User: The target is polynucleotide kinase: MEFLPDKFVVAVDFDGTITEEKAMSHKMTLRPDCKEVLTWLANRKDVVLVLWTCRTAESLYEAMKFLKQNDMLDLFAAVNDQLPEVKKKYHPKVARKVGADIYIDDRNLYMSTVDWKDIQKVLQKTFAKRMIQI
The starting nanobody, numbered sequentially, is: QVQLVESGGGLVQAGGSLRLSCAASGSIGSINEMGWYRQAPGKQRELVAAITNRGKTDYADSVKGRFTISRDNAKNTVYLQMNSLKPGDTAVYYCNLEMLYNDRLYDYWGQGTQVTVSS

Predicted complex (target, then binder):
């Protein structure tokens, strides 16, 4: 089910997914190829990224500062929130779960390792299937 | 809506000292970082020093041991004590406040104050 009629929404976790450290660490190491692949996603006209992290308060500030310092913060249209268009579509009953067509998280059942080049290949196939659905 | 008021810049001889102040007013979130950036003509703006609301500091390598940042959270005011000034410290110094509000990151900048260090 599409959350938006003209956008593919991708929710992305932070710890262990964007970064190598799985805990909410003050040390944050960007995973290989993560910036390249997320930039590729965000540059598509039909894709919107949402950051969905367990970090709050000062811990969230540190993560967002890290993303800003890596020129990655602006890739995300929302942080721990529904997109405005999703809020409008489901108002007044908007769920707490961030609505997305796909969720990229190191804790996904079928993700044994986080390899951003492999993620890109899977998404390329997913996008090819959507174009065939005319 | 946040306003930053800078003071303390000016002309000083090499080896001298200056103290910069920046007072923040308005709706300031409790999770924030204040600091100073500088920009010399023809160069990009660079971090000089920053301090979080909890007192964690960060300094550019070029100023370590010479500059000290501090803040008064009750006044939302940040101070930069600049000792052993060198001609290479000549720049416009900008106060910055970065804060988290409703899971969004906001930046505010002062208008800048000139620091000129003569030989």
């Amino acid at each position: 089910m599409e959350f938006l009629p003209d956008k593919f929404v991708v929710a992305v976790d932070f710890d262990g997914t964007i970064t190598e450290e799985k805990a909410m660490s003050h040390k944050m190491t960007l995973r290989p190829d993560c910036k390249e692949v997320l930039t590729w996603l965000a540059n598509r006209k039909d894709v919107v990224l949402v950051l969905w992290t367990c970090r709050t308060a000062e811990s969230l500030y540190e993560a967002m500062k890290f993303l800003k310092q890596n020129d990655m913060l602006d890739l995300f249209a929302a942080v721990n929130d529904q997109l405005p268009e999703v809020k409008k579509k489901y108002h007044p009953k908007v769920a707490r779960k961030v609505g997305a067509d796909i969720y990229i998280d190191d804790r996904n059942l079928y993700m044994s390792t986080v390899d951003w080049k492999d993620i890109q290949k899977v998404l390329q196939k997913t996008f090819a299937k959507r174009m065939i659905q005319i | 809506q946040v306003q930053l008021v800078e003071s303390g810049g000016g002309l000083v001889q090499a080896g001298g000292s200056l103290r910069l102040s920046c007072a923040a007013s308005g709706s300031i979130g409790s999770i924030n970082e204040m600091g100073w950036y500088r920009q010399a003509p023809g160069k990009q703006r660079e971090l000089v020093a920053a301090i979080t609301n909890r007192g964690k500091t960060d300094y550019a390598d070029s100023v370590k041991g010479r500059f000290t940042i501090s803040r008064d959270n009750a006044k939302n005011t940040v101070y930069l004590q600049m000792n052993s000034l060198k001609p290479g410290d000549t720049a416009v110094y900008y106060c910055n406040l970065e804060m988290l509000y409703n899971d969004r990151l906001y930046d505010y900048w002062g208008q800048g104050t000139q620091v000129t260090v003569s030989s």

Expert: All structures here are modelled, and every effect on binding is inferred from a computed assessment of the interface, not measured.

User: What does I31V+L105D do in the first round?

Expert: It scores far below the starting design, which stays. Originally, the binder's Ile31 in CDR1 rests against the target's Ala57, Glu58 and Tyr61, and Leu105 in CDR3 against Tyr61, Met64, Lys68 and Leu73. The variant has no reliable docked arrangement. Putting a charge on that largely hydrophobic patch is plausibly costly, though the shorter Val31 may contribute.

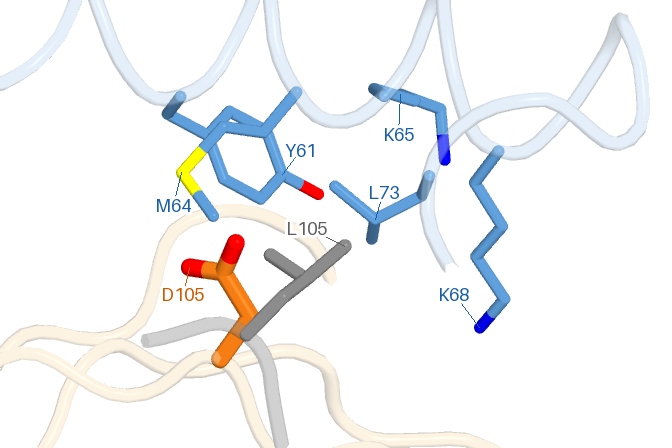
L105D overlaid on the earlier pose near Tyr61, Met64 and Leu73, with the old side chain gray, the new one orange and target residues blue. Only one of the repeated predictions is pictured each time, with dashes for its possible hydrogen bonds; the text follows the consensus of the predictions, so the two can differ.

User: How about E33Q+D107E?

Expert: That is expected to be a far weaker binder than the start. The binder's Glu33, in CDR1, hydrogen-bonds to the target's Tyr61 and forms a salt bridge with Lys65, while Asp107, in CDR3, pairs with Lys68. Glutamine removes one charge and glutamate extends the other's reach. With no dependable pose afterward, their effects cannot be separated.

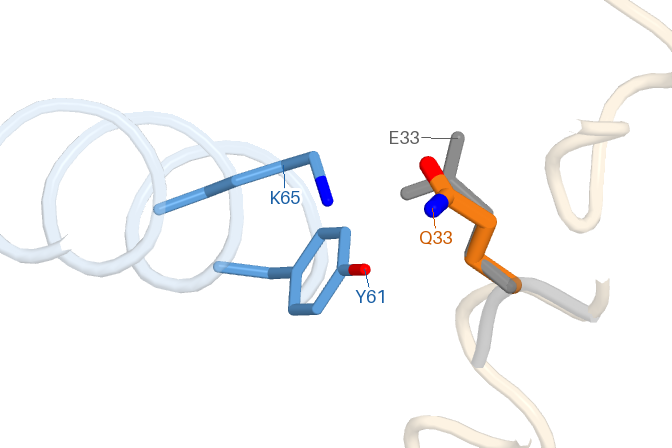
E33Q overlaid on the earlier pose beside the target's Tyr61 and Lys65.

User: And G29P+D103N?

Expert: This pair scores far above the start and becomes the current lead. In CDR3, Asp103 lies against the target's Leu60, whereas Asn103 contacts Val79 and hydrogen-bonds to the backbone of loop residues Val79 and Asn80. An amide can donate hydrogen bonds, which a carboxylate cannot. Neither Gly29 nor Pro29 touches the target consistently, but proline might help by stiffening CDR1.

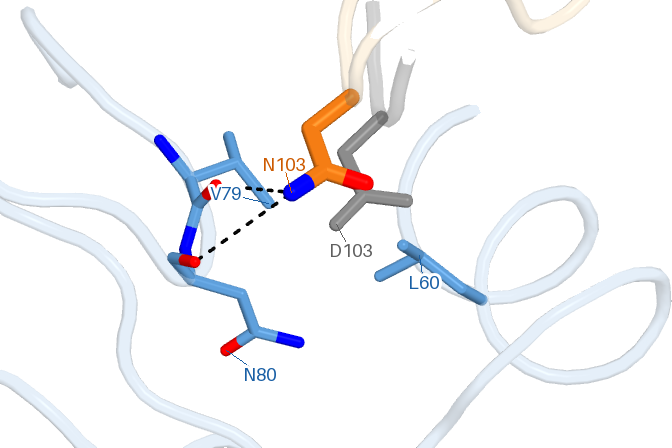
D103N with the target's Leu60, Val79 and Asn80.

User: What happens with I31K+N103L?

Expert: The prediction is a far weaker binder than the current lead. Lys31 keeps isoleucine's neighbors, but Leu103 exchanges the backbone hydrogen bonds for packing on the target's Asn80 and Asp81. The binder's Glu33 now bonds to Tyr61 through backbone instead, and Leu100 leaves the target's Leu60. Either mutation could cause these shifts.

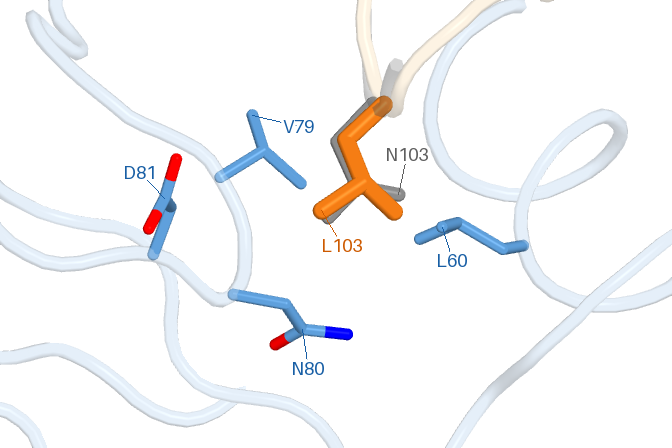
N103L near the target's Val79, Asn80 and Asp81.

User: Where does E33R+E98Q land?

Expert: It scores far below the current lead. Both binder glutamates, including Glu98 in CDR3, hydrogen-bond to Tyr61 and pair with Lys65, and Glu98 also pairs with Lys68. No convincing complex emerges once they are replaced. Reversing one charge and neutralizing the other probably suits these target lysines poorly.

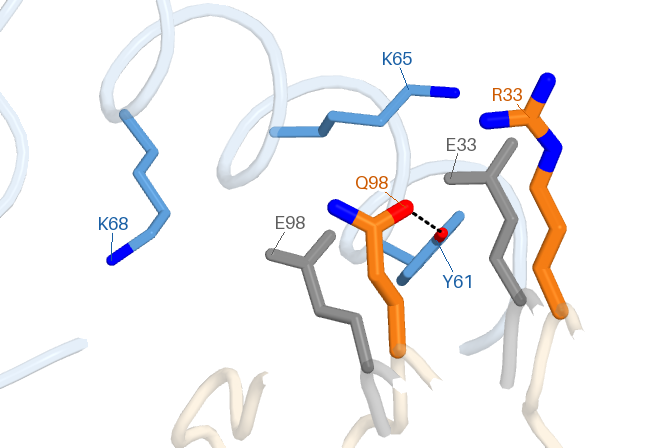
E33R+E98Q by the target's Tyr61, Lys65 and Lys68.

User: What about L105T+D107E?

Expert: A much weaker binder is expected. Thr105 retains the target's Tyr61 and Met64 but loses Leu73, and Glu107 only grazes Lys68 where aspartate forms a salt bridge. The binder's Leu100 also loses Leu60. Threonine may be too small and polar for this patch.

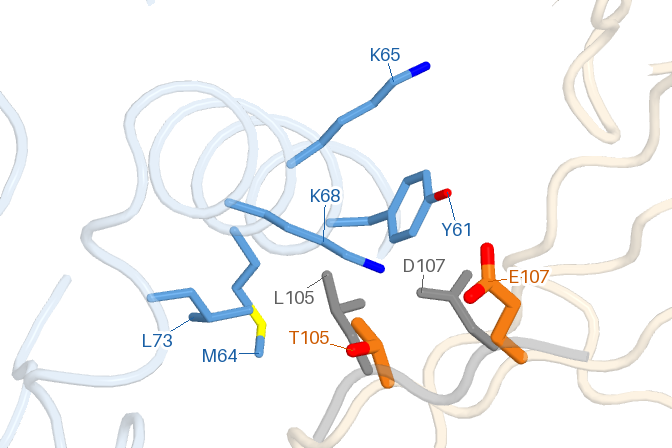
L105T+D107E with the target's Tyr61, Met64, Lys68 and Leu73.

User: How does N53Q+N103R compare?

Expert: It scores about level with the current lead, which stays. Position 53, in CDR2, makes no lasting contact either way. Arg103 gives up the backbone hydrogen bonds, but lies along the target's Val79, Asn80 and Asp81 and forms a salt bridge with Asp81. That may compensate, despite the like charge of the target's Lys87 nearby.

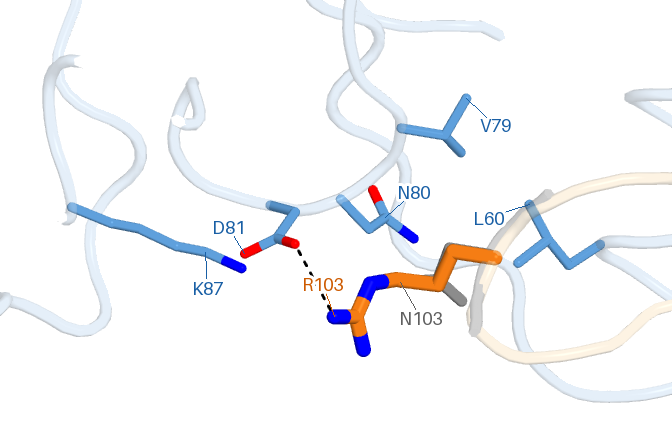
N103R among the target's Val79, Asn80, Asp81 and Lys87.

User: What does E33D+N103D give?

Expert: This variant scores below the current lead. Asp33 preserves the salt bridge to Lys65 and hydrogen bonding to Tyr61. Asp103, however, abandons the target's loop for Leu60, and the binder's Leu100 slips from Leu60 and Met64 toward Ala57. Undoing the earlier mutation at 103 is a plausible cause, although the shorter acid at 33 could matter.

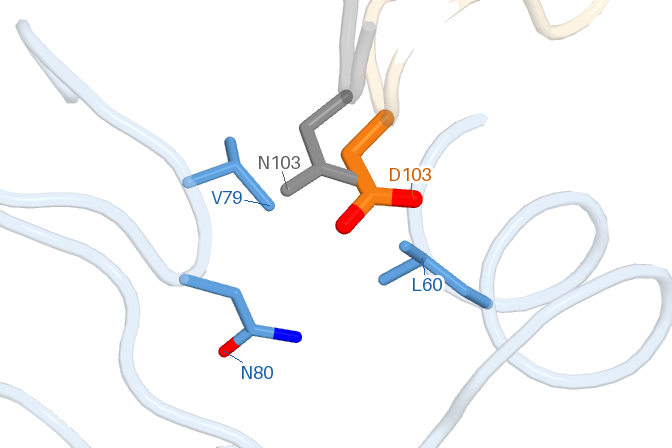
N103D with the target's Leu60, Val79 and Asn80.

User: And E33L+R104Y?

Expert: It is expected to be a far weaker binder. Leu33 scarcely reaches the target's Tyr61 and Lys65, and cannot make glutamate's hydrogen bond or salt bridge. In CDR3, Arg104 only brushes Met64, and Tyr104 is similarly peripheral, near Met64 and Ala77. The lost polar interactions at 33 seem the likelier explanation.

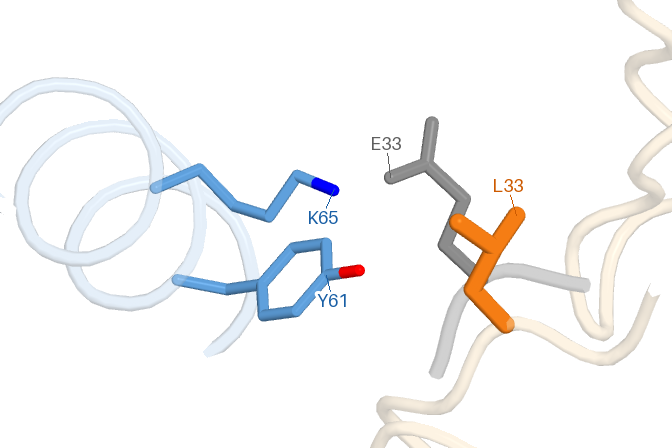
E33L beside the target's Tyr61 and Lys65.

User: What comes of N103Q+D107E?

Expert: Predicted binding is essentially unchanged, and the current lead stays. Gln103 still touches the target's Val79 without the backbone hydrogen bonds, so those appear dispensable. Glu107 maintains the salt bridge to Lys68. Its tolerance here suggests that E33Q and L105T were the larger problems in the earlier rounds containing D107E.

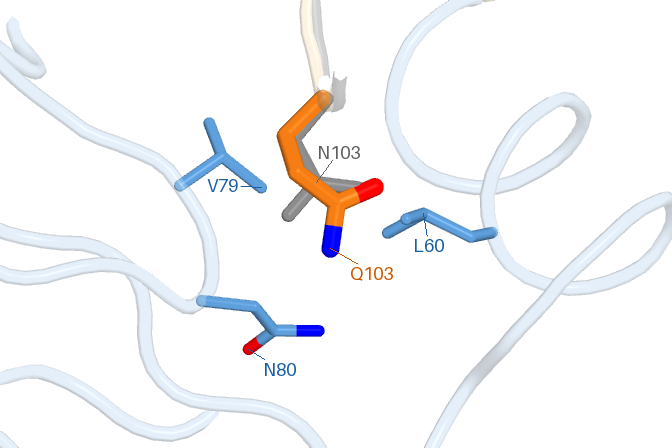
N103Q near the target's Leu60, Val79 and Asn80.

User: How does E98L+N103Q fare?

Expert: It scores on a par with the current lead and is not carried forward. Leu98 loses glutamate's hydrogen bond and salt bridges but lies against the target's Tyr61, Lys65 and Lys68, while Gln103 again touches Val79. An aromatic ring and the hydrocarbon stems of lysines offer nonpolar surface, which may make up for the missing charge pairs.

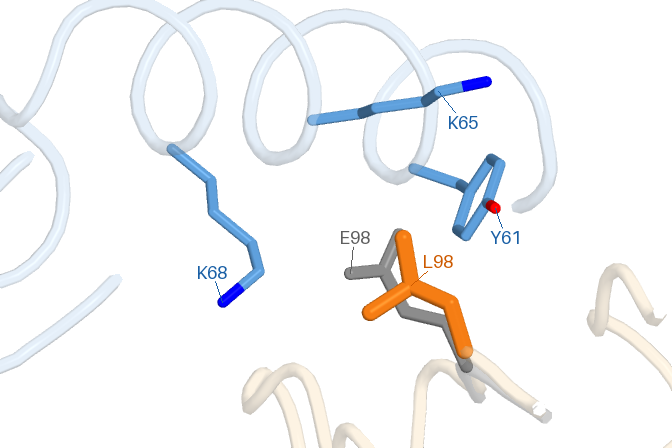
E98L with the target's Tyr61, Lys65 and Lys68.

User: What about E98L+L105Y?

Expert: That combination scores far below the current lead. Tyr105 keeps leucine's contacts and spreads onto the target's Lys65 and Lys68. Leu98 is left with only Tyr61, and the binder's Asp107 loses its salt bridge to Lys68. Since Leu98 is tolerated in the previous round, the bulky tyrosine probably crowds its neighbors.

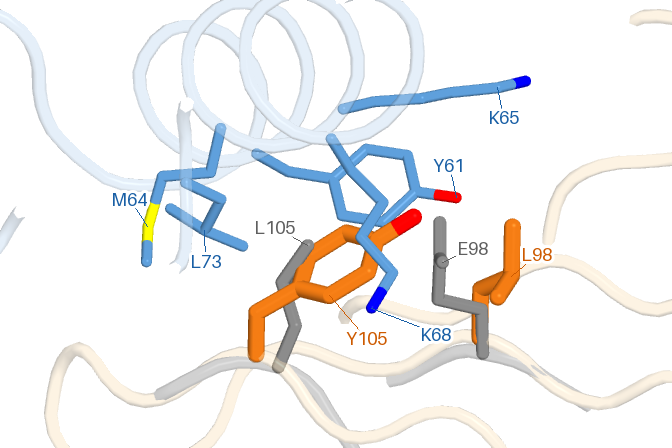
E98L+L105Y against the target's Tyr61, Met64, Lys65, Lys68 and Leu73.

User: And E33T+N103D?

Expert: This is expected to be a weaker binder. Thr33 hydrogen-bonds to the target's Tyr61 but has no charge for Lys65. Asp103 again moves from the loop to Leu60, and the binder's Leu100 again loses Leu60 and Met64. The resemblance to E33D+N103D points toward their shared aspartate at 103, without clearing either mutation at 33.

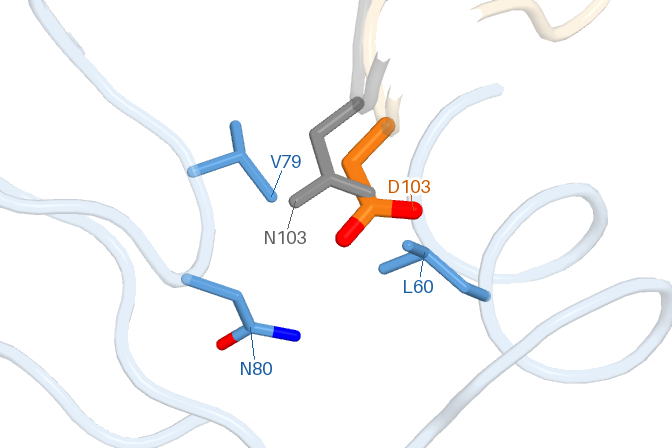
N103D beside the target's Leu60, Val79 and Asn80.

User: What is the result of N103Y+L105I?

Expert: It scores below the current lead. Tyr103 spans the target's Leu60, Val79 and Asn80 without asparagine's hydrogen bonds, and Ile105 touches the same residues as leucine. The binder's Glu33 also loses its hydrogen bond to Tyr61. The contacts do not reveal which mutation is responsible.

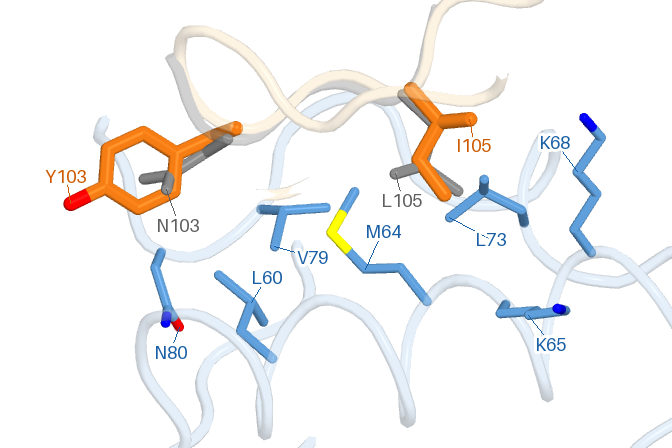
N103Y+L105I near the target's Leu60, Met64, Leu73, Val79 and Asn80.

User: How about R54S+E98L?

Expert: This is expected to be a stronger binder, and it takes over as the current lead. In CDR2, Arg54 rests on the target's Glu58, whereas Ser54 makes no persistent contact. Leu98 again replaces polar interactions with packing on Tyr61, Lys65 and Lys68. E98L with N103Q is neutral, so Ser54 may contribute, but it is never tested alone and the contacts do not explain the gain.

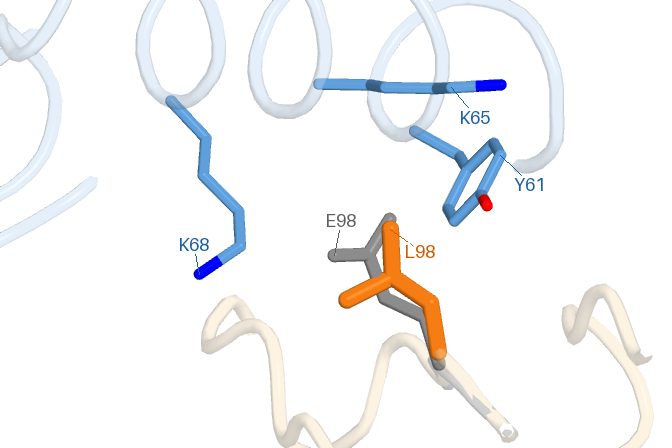
E98L against the target's Tyr61, Lys65 and Lys68.

User: What does E33Y+L98F do?

Expert: It scores far below the current lead, which stays. Two rings replace Glu33, with its hydrogen bond and salt bridge, and Leu98, with its packing, and no trustworthy pose results. Both positions face the target's Tyr61 and Lys65, so crowding could compound the lost charge.

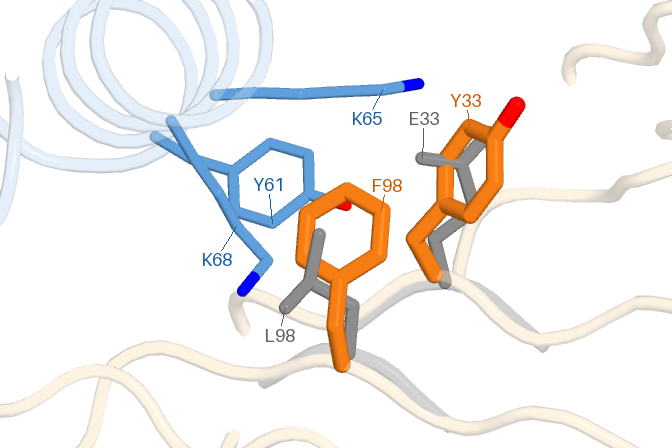
E33Y+L98F overlaid on the earlier pose near the target's Tyr61, Lys65 and Lys68.

User: Which design is best overall?

Expert: The one carrying G29P+R54S+E98L+D103N. It is expected to be a far stronger binder than the start, with moderate confidence in its modelled interface.

Its sequence is: QVQLVESGGGLVQAGGSLRLSCAASGSIPSINEMGWYRQAPGKQRELVAAITNSGKTDYADSVKGRFTISRDNAKNTVYLQMNSLKPGDTAVYYCNLLMLYNNRLYDYWGQGTQVTVSS

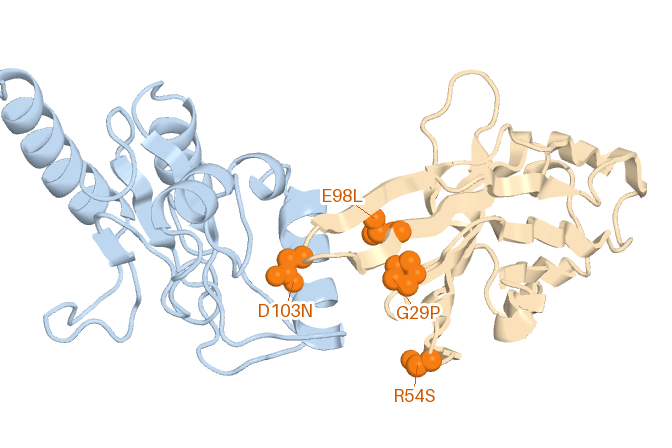
The whole final complex, with the target pale blue, the binder pale orange and side chains differing from the start as orange spheres.

User: What does this target want from a binder?

Expert: The predictions favor nonpolar cover over the helical surface around the target's Tyr61, with acids at its edge. The binder's Ile31 covers Ala57, Glu58 and Tyr61, Leu100 covers Leu60, Tyr61 and Met64, and Leu105 reaches Met64 and Leu73. Position 98 accepts leucine or glutamate against Tyr61 and the lysines. Glu33 is favored for Tyr61 and Lys65, and an acid at 107 for Lys68. At 103, asparagine, glutamine or arginine suits the loop at Val79.

The predictions lean against aspartate or hydrophobic residues at 103, replacing Glu33, and charged, small polar or aromatic residues at 105. Because mutations come in pairs throughout, these individual preferences remain inferences.